The target is a HEPN domain-containing protein from Clostridia, possibly just one domain of it. The site centres on a helical surface that mixes hydrophobic and acidic side chains, with a charged loop nearby.

Target sequence: MSLHRYAIKLNETTASAAVLKCLRLCFPNQSLSQLRTIVQTHSYLYCSDQEKDSADGLQILARLLEHLDRAHLEAELWEEWRGTPSAPWQGRPICREALVQAIQRMRDIYREVLYDTEREVEGVISPEAAADIEKEVSECFP

Starting minibinder, 63 residues: MKEEIRERIERFIEKHFSDDDIEYFYKNKDSENPFESFLRYLKSNGDDKLYFKLMAYVRKIER

All structures and substitution effects described here are computed rather than measured. Substitutions are always in the binder and are made on the working design, the best one so far. At the start, the binder's helix 4 lies along target residues Met106 to Glu122, while its helix 1 reaches target Glu120.

## Design 1

Is binding predicted to be stronger or weaker with Phe52→Val/Ala56→Ile/Tyr57→Thr?

Weaker. In helix 4, Val52 loses target Met106, Ile56 trades target Thr117 for Tyr110, Val113 and Leu114, and Thr57 gives up target Val121. The binder shifts, suggesting that the redistributed bulk fits poorly, though no single substitution can be blamed. The starting sequence remains the working design.

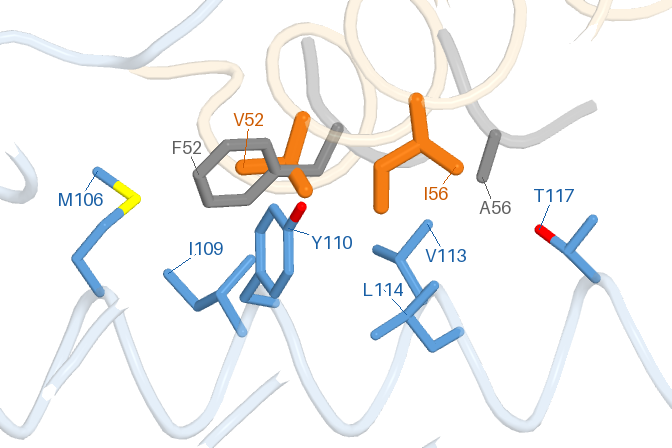
Phe52→Val/Ala56→Ile near target Met106, Tyr110, Val113 and Leu114, with old side chains gray, new ones orange and target residues blue. Only one of the repeated predictions is pictured each time, with dashes for its possible hydrogen bonds; the description keeps to bonds found in a majority of the models.

## Design 2

Is predicted affinity lower or higher after Lys15→Gly/Ala56→Arg/Lys60→Asp?

Far lower, and the binder cannot be placed reliably. In the working design, Lys15 in helix 1 forms a salt bridge with target Glu120, and Lys60 in helix 4 pairs with target Glu118 and Glu122. Removing one charge and reversing the other plausibly suits this acidic surface badly, while the arginine adds bulk. None is kept.

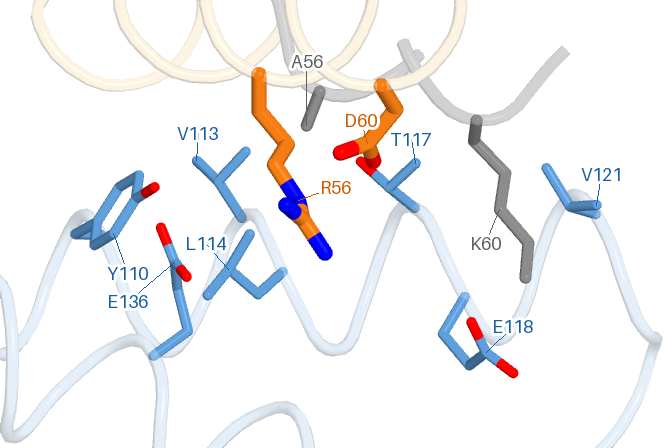
Ala56→Arg/Lys60→Asp near target Leu114, Thr117, Glu118 and Val121.

## Design 3

Is Lys49→Tyr/Phe52→Leu/Met55→Lys predicted to improve on the working design?

Yes, it is an improvement. In helix 4, Tyr49 replaces a salt bridge to target Glu112 with packing against Glu112 and Val113 and a hydrogen bond to Asp116. Binder Leu52 keeps target Tyr110 and Val113 while exchanging Met106 and Ile109 for Ala55. Binder Lys55 pairs with target Asp56, where methionine had no lasting partner. Better engagement around target Ala55 and Asp56 may help, but the contributions cannot be separated. All three substitutions are carried forward.

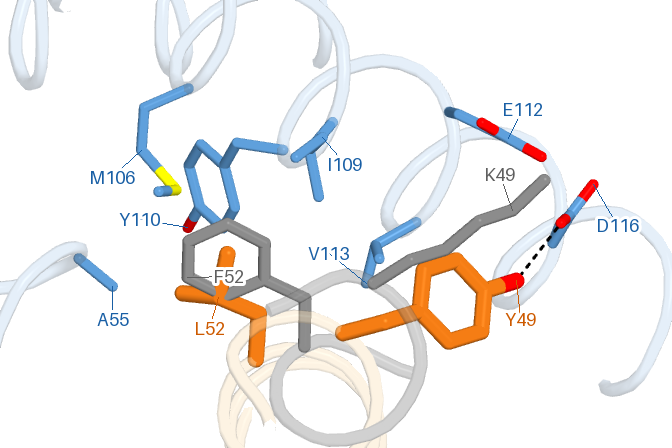
Lys49→Tyr/Phe52→Leu near target Ala55, Tyr110, Glu112, Val113 and Asp116.

## Design 4

Is Phe12→Leu/Lys15→Met/Lys43→Arg expected to increase affinity?

No; a large decrease is expected. The binder shifts, and its positions 12, 15 and 16 all lose target Glu120. In helix 3, Arg43 only grazes target Ser54, whereas lysine paired with Asp53 and Asp56. Releasing both ends of the site together may explain the drop. The working design stands.

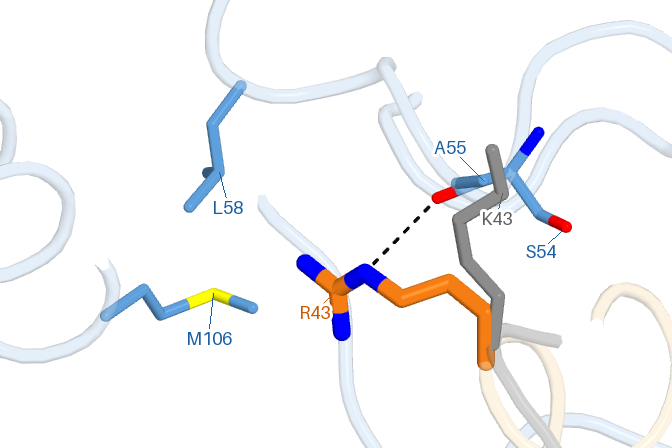
Lys43→Arg near target Ser54 and Ala55, with the old binder overlaid on the new pose.

## Design 5

Does Arg11→Glu give the target a stronger predicted partner?

No, a roughly equivalent one. Neither side chain at this helix 1 position holds a contact with the target, which probably explains why reversing the charge matters so little. The binder keeps Arg11.

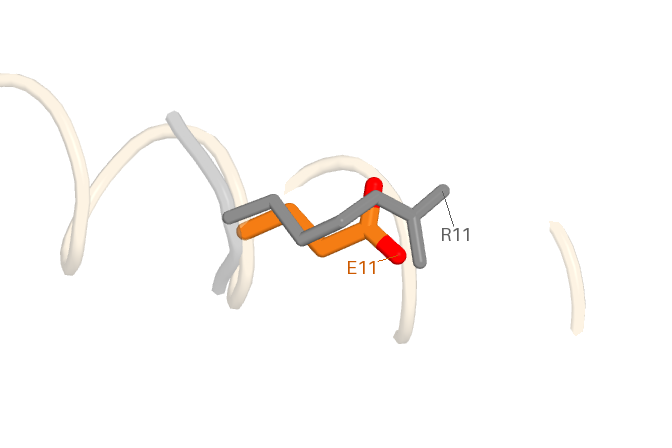
Arg11→Glu, with no target residue close enough to draw.

## Design 6

How does Ser44→Ile change predicted affinity?

It lowers it sharply. In helix 3, serine brushes target Lys52, while the bulkier isoleucine rests against target Met1. Binder Lys43 loses its salt bridges to target Asp53 and Asp56, and binder Tyr51 leaves target Ala55. A branched side chain may disturb this polar edge, though the contacts leave the size of the drop unclear. The binder keeps Ser44.

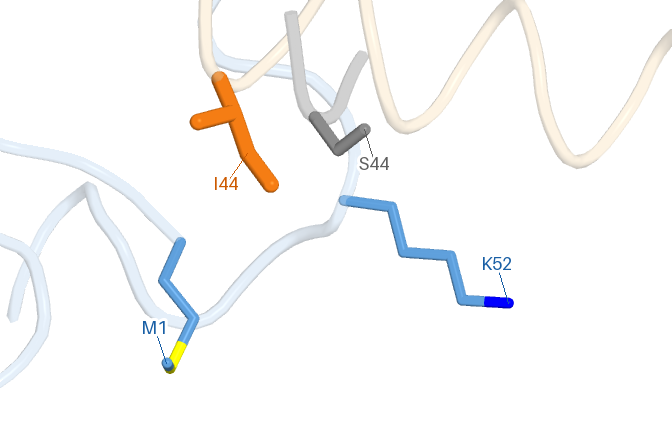
Ser44→Ile near target Met1 and Lys52.

## Design 7

Does Lys60→Ile make modelled binding stronger or weaker?

Weaker. Isoleucine still packs against target Thr117 and Val121 but cannot form lysine's salt bridges with Glu118 and Glu122. The position appears to need a positive tip as well as a hydrocarbon stem, so lysine stays.

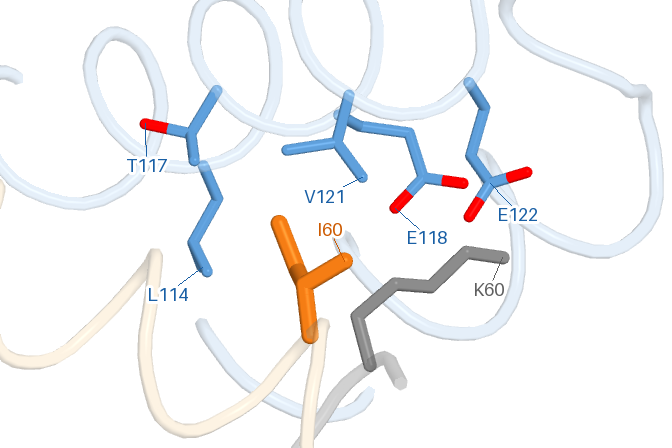
Lys60→Ile near target Thr117, Glu118, Val121 and Glu122.

## Design 8

Is computed affinity lower or higher after Lys53→Arg/Lys60→Gly/Ile61→Thr?

Much lower, with no dependable bound arrangement. Binder Lys53 and Ile61 touch the target only lightly in the working design. Glycine removes the well-connected side chain of binder Lys60 and may loosen helix 4, making it a likely but unproven cause. All three are dropped.

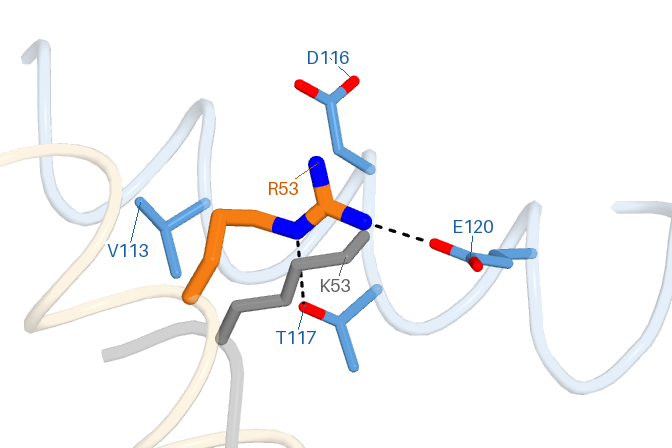
Lys53→Arg near target Val113, Asp116, Thr117 and Glu120.

## Design 9

Is Lys15→Ala/Leu52→Tyr/Ala56→Lys predicted to be an improvement?

No, it is a large step backward, and the binder's placement becomes uncertain. Alanine cannot keep the salt bridge to target Glu120, while tyrosine and lysine may crowd the surface around target Tyr110, Val113 and Thr117. The working design is unchanged.

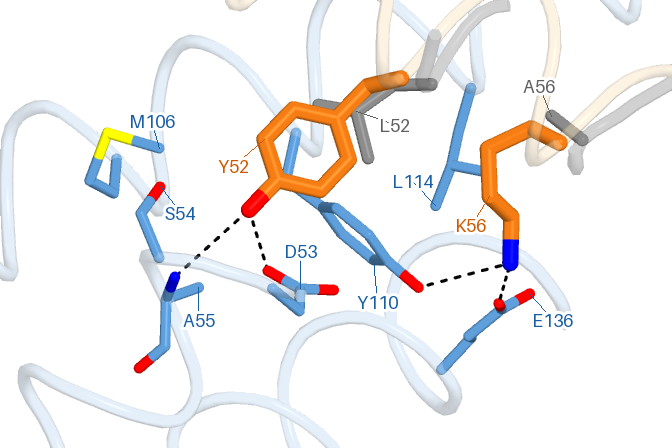
Leu52→Tyr/Ala56→Lys near target Ala55, Tyr110, Leu114 and Glu136.

## Design 10

Is Ala56→Arg expected to raise affinity?

No; a decrease is expected. Arginine keeps alanine's contact with target Thr117 and adds Val113, Leu114 and a salt bridge to Glu136. However, binder Lys43 changes partners and binder Tyr51 loses target Ala55. The long side chain may gain local contacts at the expense of the overall fit. Alanine stays.

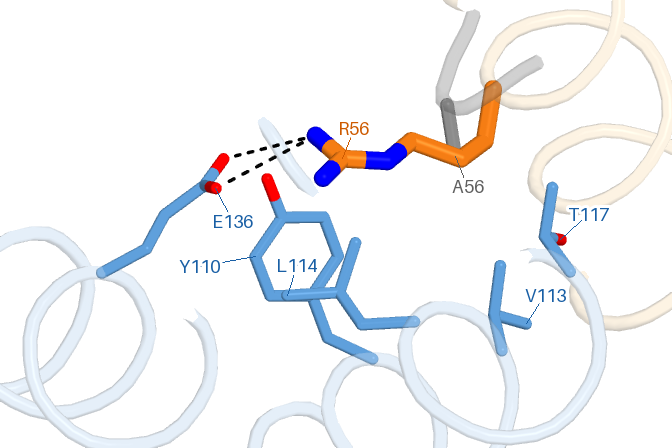
Ala56→Arg near target Val113, Leu114, Thr117 and Glu136.

## Design 11

Does Gly46→Ala/Leu52→Lys/Tyr57→Ile make a stronger predicted partner than the working design?

No, a far weaker one that cannot be positioned with confidence. Lysine puts a charge where leucine meets target Ala55, Tyr110 and Val113, which is probably costly. Replacing the flexible loop glycine near target Glu51, or the ring against target Val121, may also contribute. None is kept.

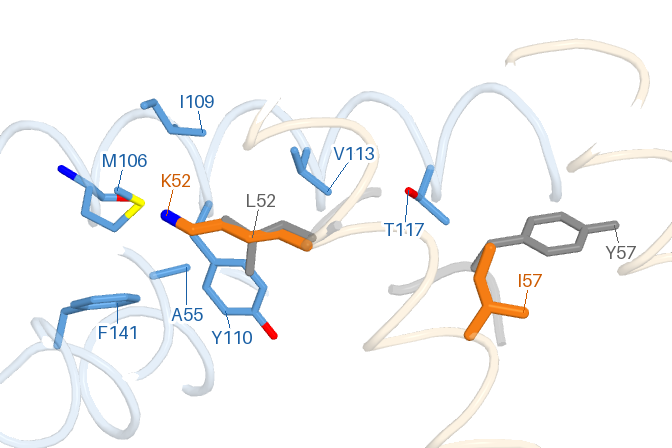
Leu52→Lys/Tyr57→Ile near target Ala55, Tyr110, Val113 and Thr117, with the variant overlaid on the earlier pose.

## Design 12

How does Arg63→Lys affect modelled affinity?

It leaves it about the same. The binder's last residue remains positive and has no persistent target contact in either form. The working design keeps arginine.

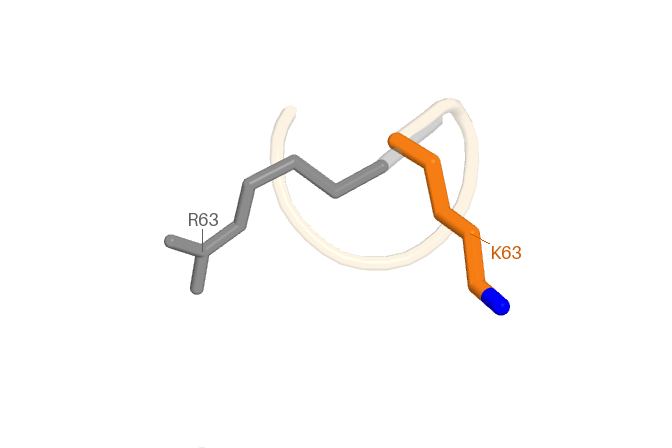
Arg63→Lys, with no target residue near enough to show.

## Design 13

Is predicted binding stronger or weaker with Lys53→Tyr?

Stronger. Lysine only skims target Val113, Thr117 and Glu120, whereas tyrosine packs against Val113, Asp116 and Thr117. Its broad ring seems to fill space beside helix 4 that a flexible chain leaves open. Binder Lys55 also gains a salt bridge to target Asp53, and binder Tyr57 reaches target Glu120. Binder Lys43 loses its salt bridges here too, so their loss alone is unlikely to explain the earlier setbacks. Tyr53 joins the working design.

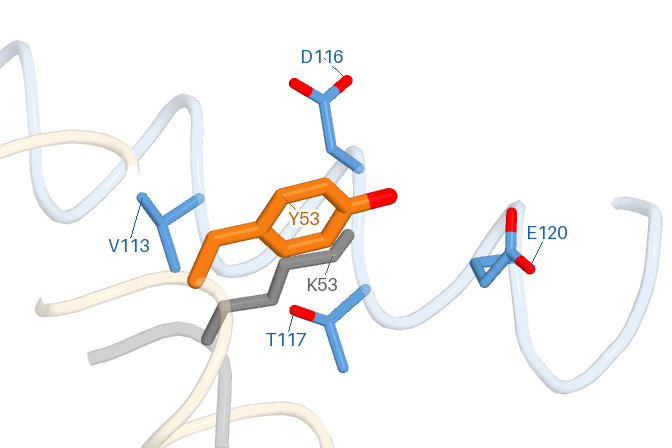
Lys53→Tyr near target Val113, Asp116, Thr117 and Glu120.

## Design 14

Is expected affinity lower or higher after Arg63→Gln?

Higher. Neither residue makes a steady contact with the target, and the only gain is binder Lys43 resting against target Asp53. The contacts do not clearly explain the improvement. Gln63 is carried forward.

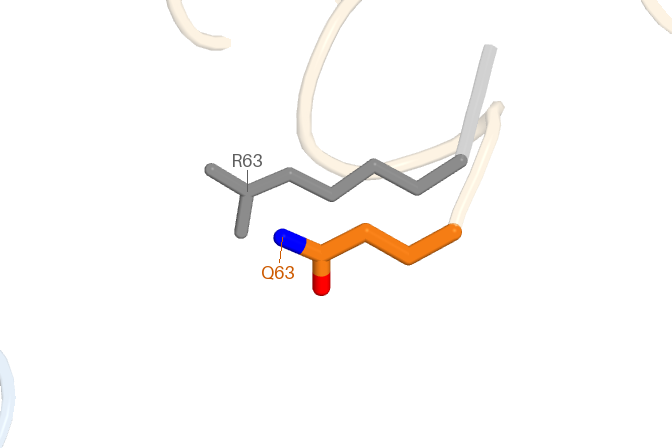
Arg63→Gln, with no target residue within drawing range.

## Design 15

Is Ala56→Ser predicted to improve on the working design?

No, it is a large step backward. The binder adopts a different pose, in which serine leaves target Thr117 and only grazes Ala55, Met106, Ile109 and Val113. A hydroxyl may be hard to accommodate in this close contact. Together with the arginine result, this suggests a need for a side chain both small and nonpolar. Alanine stays.

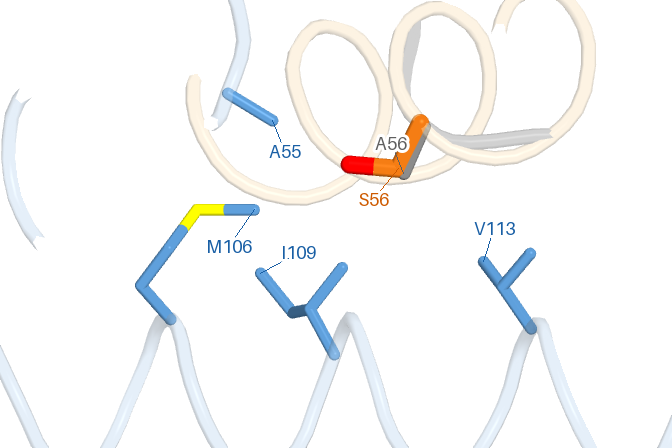
Ala56→Ser near target Ala55, Met106, Ile109 and Val113, with the old binder overlaid on the new pose.

## Design 16

Is Arg6→Tyr expected to increase affinity?

No; a decrease is expected. This helix 1 position has no stable target contact before or after, so the interface offers no explanation. The binder keeps Arg6.

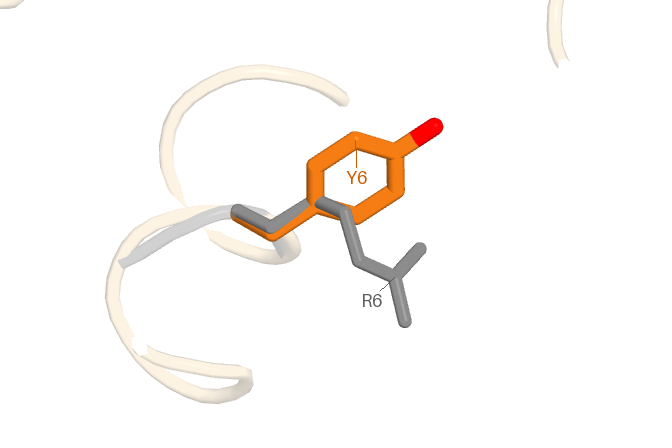
Arg6→Tyr, with the old binder overlaid on the new pose and no target residue nearby.

## Design 17

Does Asp30→Glu give the target a stronger predicted partner?

No, a much weaker one. The loop residue keeps its charge and engages the target in neither form, yet the binder docks differently. An indirect effect on the loop's shape is possible, but the contacts do not show a cause. The binder keeps Asp30.

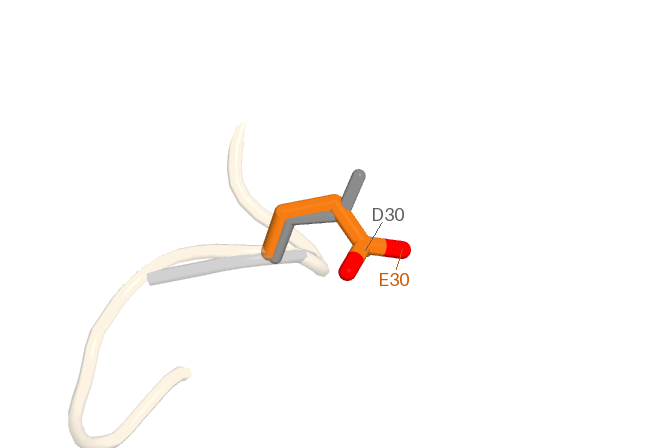
Asp30→Glu, with the old binder overlaid on the new pose and no target residue close by.

## Design 18

How does Lys60→His change predicted affinity?

It lowers it greatly. The binder takes another pose, with histidine against target Val113 and Thr117 and no salt bridges to Glu118 or Glu122. Shorter and mostly neutral, histidine probably lacks the reach and positive charge that isoleucine, glycine and aspartate also fail to supply. Lysine stays.

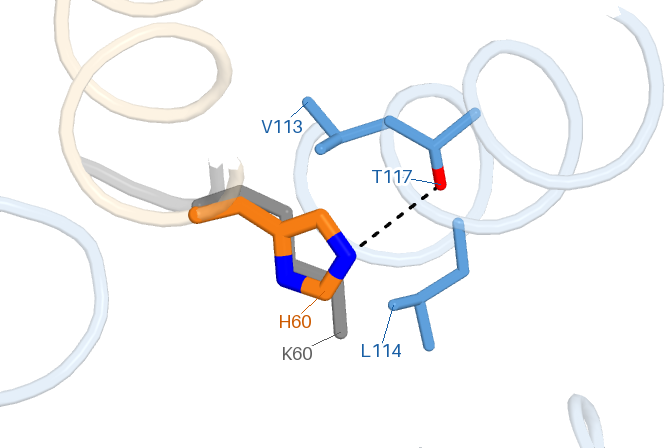
Lys60→His near target Val113, Leu114 and Thr117, with the old binder overlaid on the new pose.

## What the target wants

The best overall is design 14, which carries Lys49→Tyr/Phe52→Leu/Lys53→Tyr/Met55→Lys/Arg63→Gln. It is predicted to bind far better than the start, with a confidently modelled interface.

Final sequence: MKEEIRERIERFIEKHFSDDDIEYFYKNKDSENPFESFLRYLKSNGDDYLYLYLKAYVRKIEQ

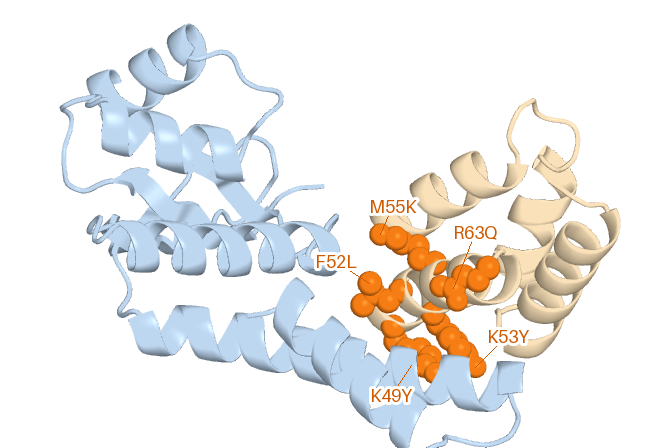
The final complex, with the target pale blue, the binder pale orange and side chains that differ from the start as orange spheres.

The predictions favor a binder whose helix 4 presents a nonpolar and aromatic centre. Binder Ala56 fits against target Thr117, and binder Tyr53 covers target Val113, Asp116 and Thr117. Binder Tyr49, Leu52 and Tyr57 extend this surface, although their evidence comes only from combined substitutions.

Around that centre, the predictions favor long, positive side chains facing the target's acids. The clearest case is binder Lys60 with target Glu118 and Glu122. Binder Lys55 with target Asp56 and binder Lys15 with target Glu120 fit the pattern, but neither is tested alone.

The predictions disfavor bulk or polarity at binder position 56, loss of lysine at 60, isoleucine at 44 and, less certainly, a charge at 52. Positions away from the interface also deserve checking, since substitutions at 6, 30 and 63 can move the prediction without a steady target contact.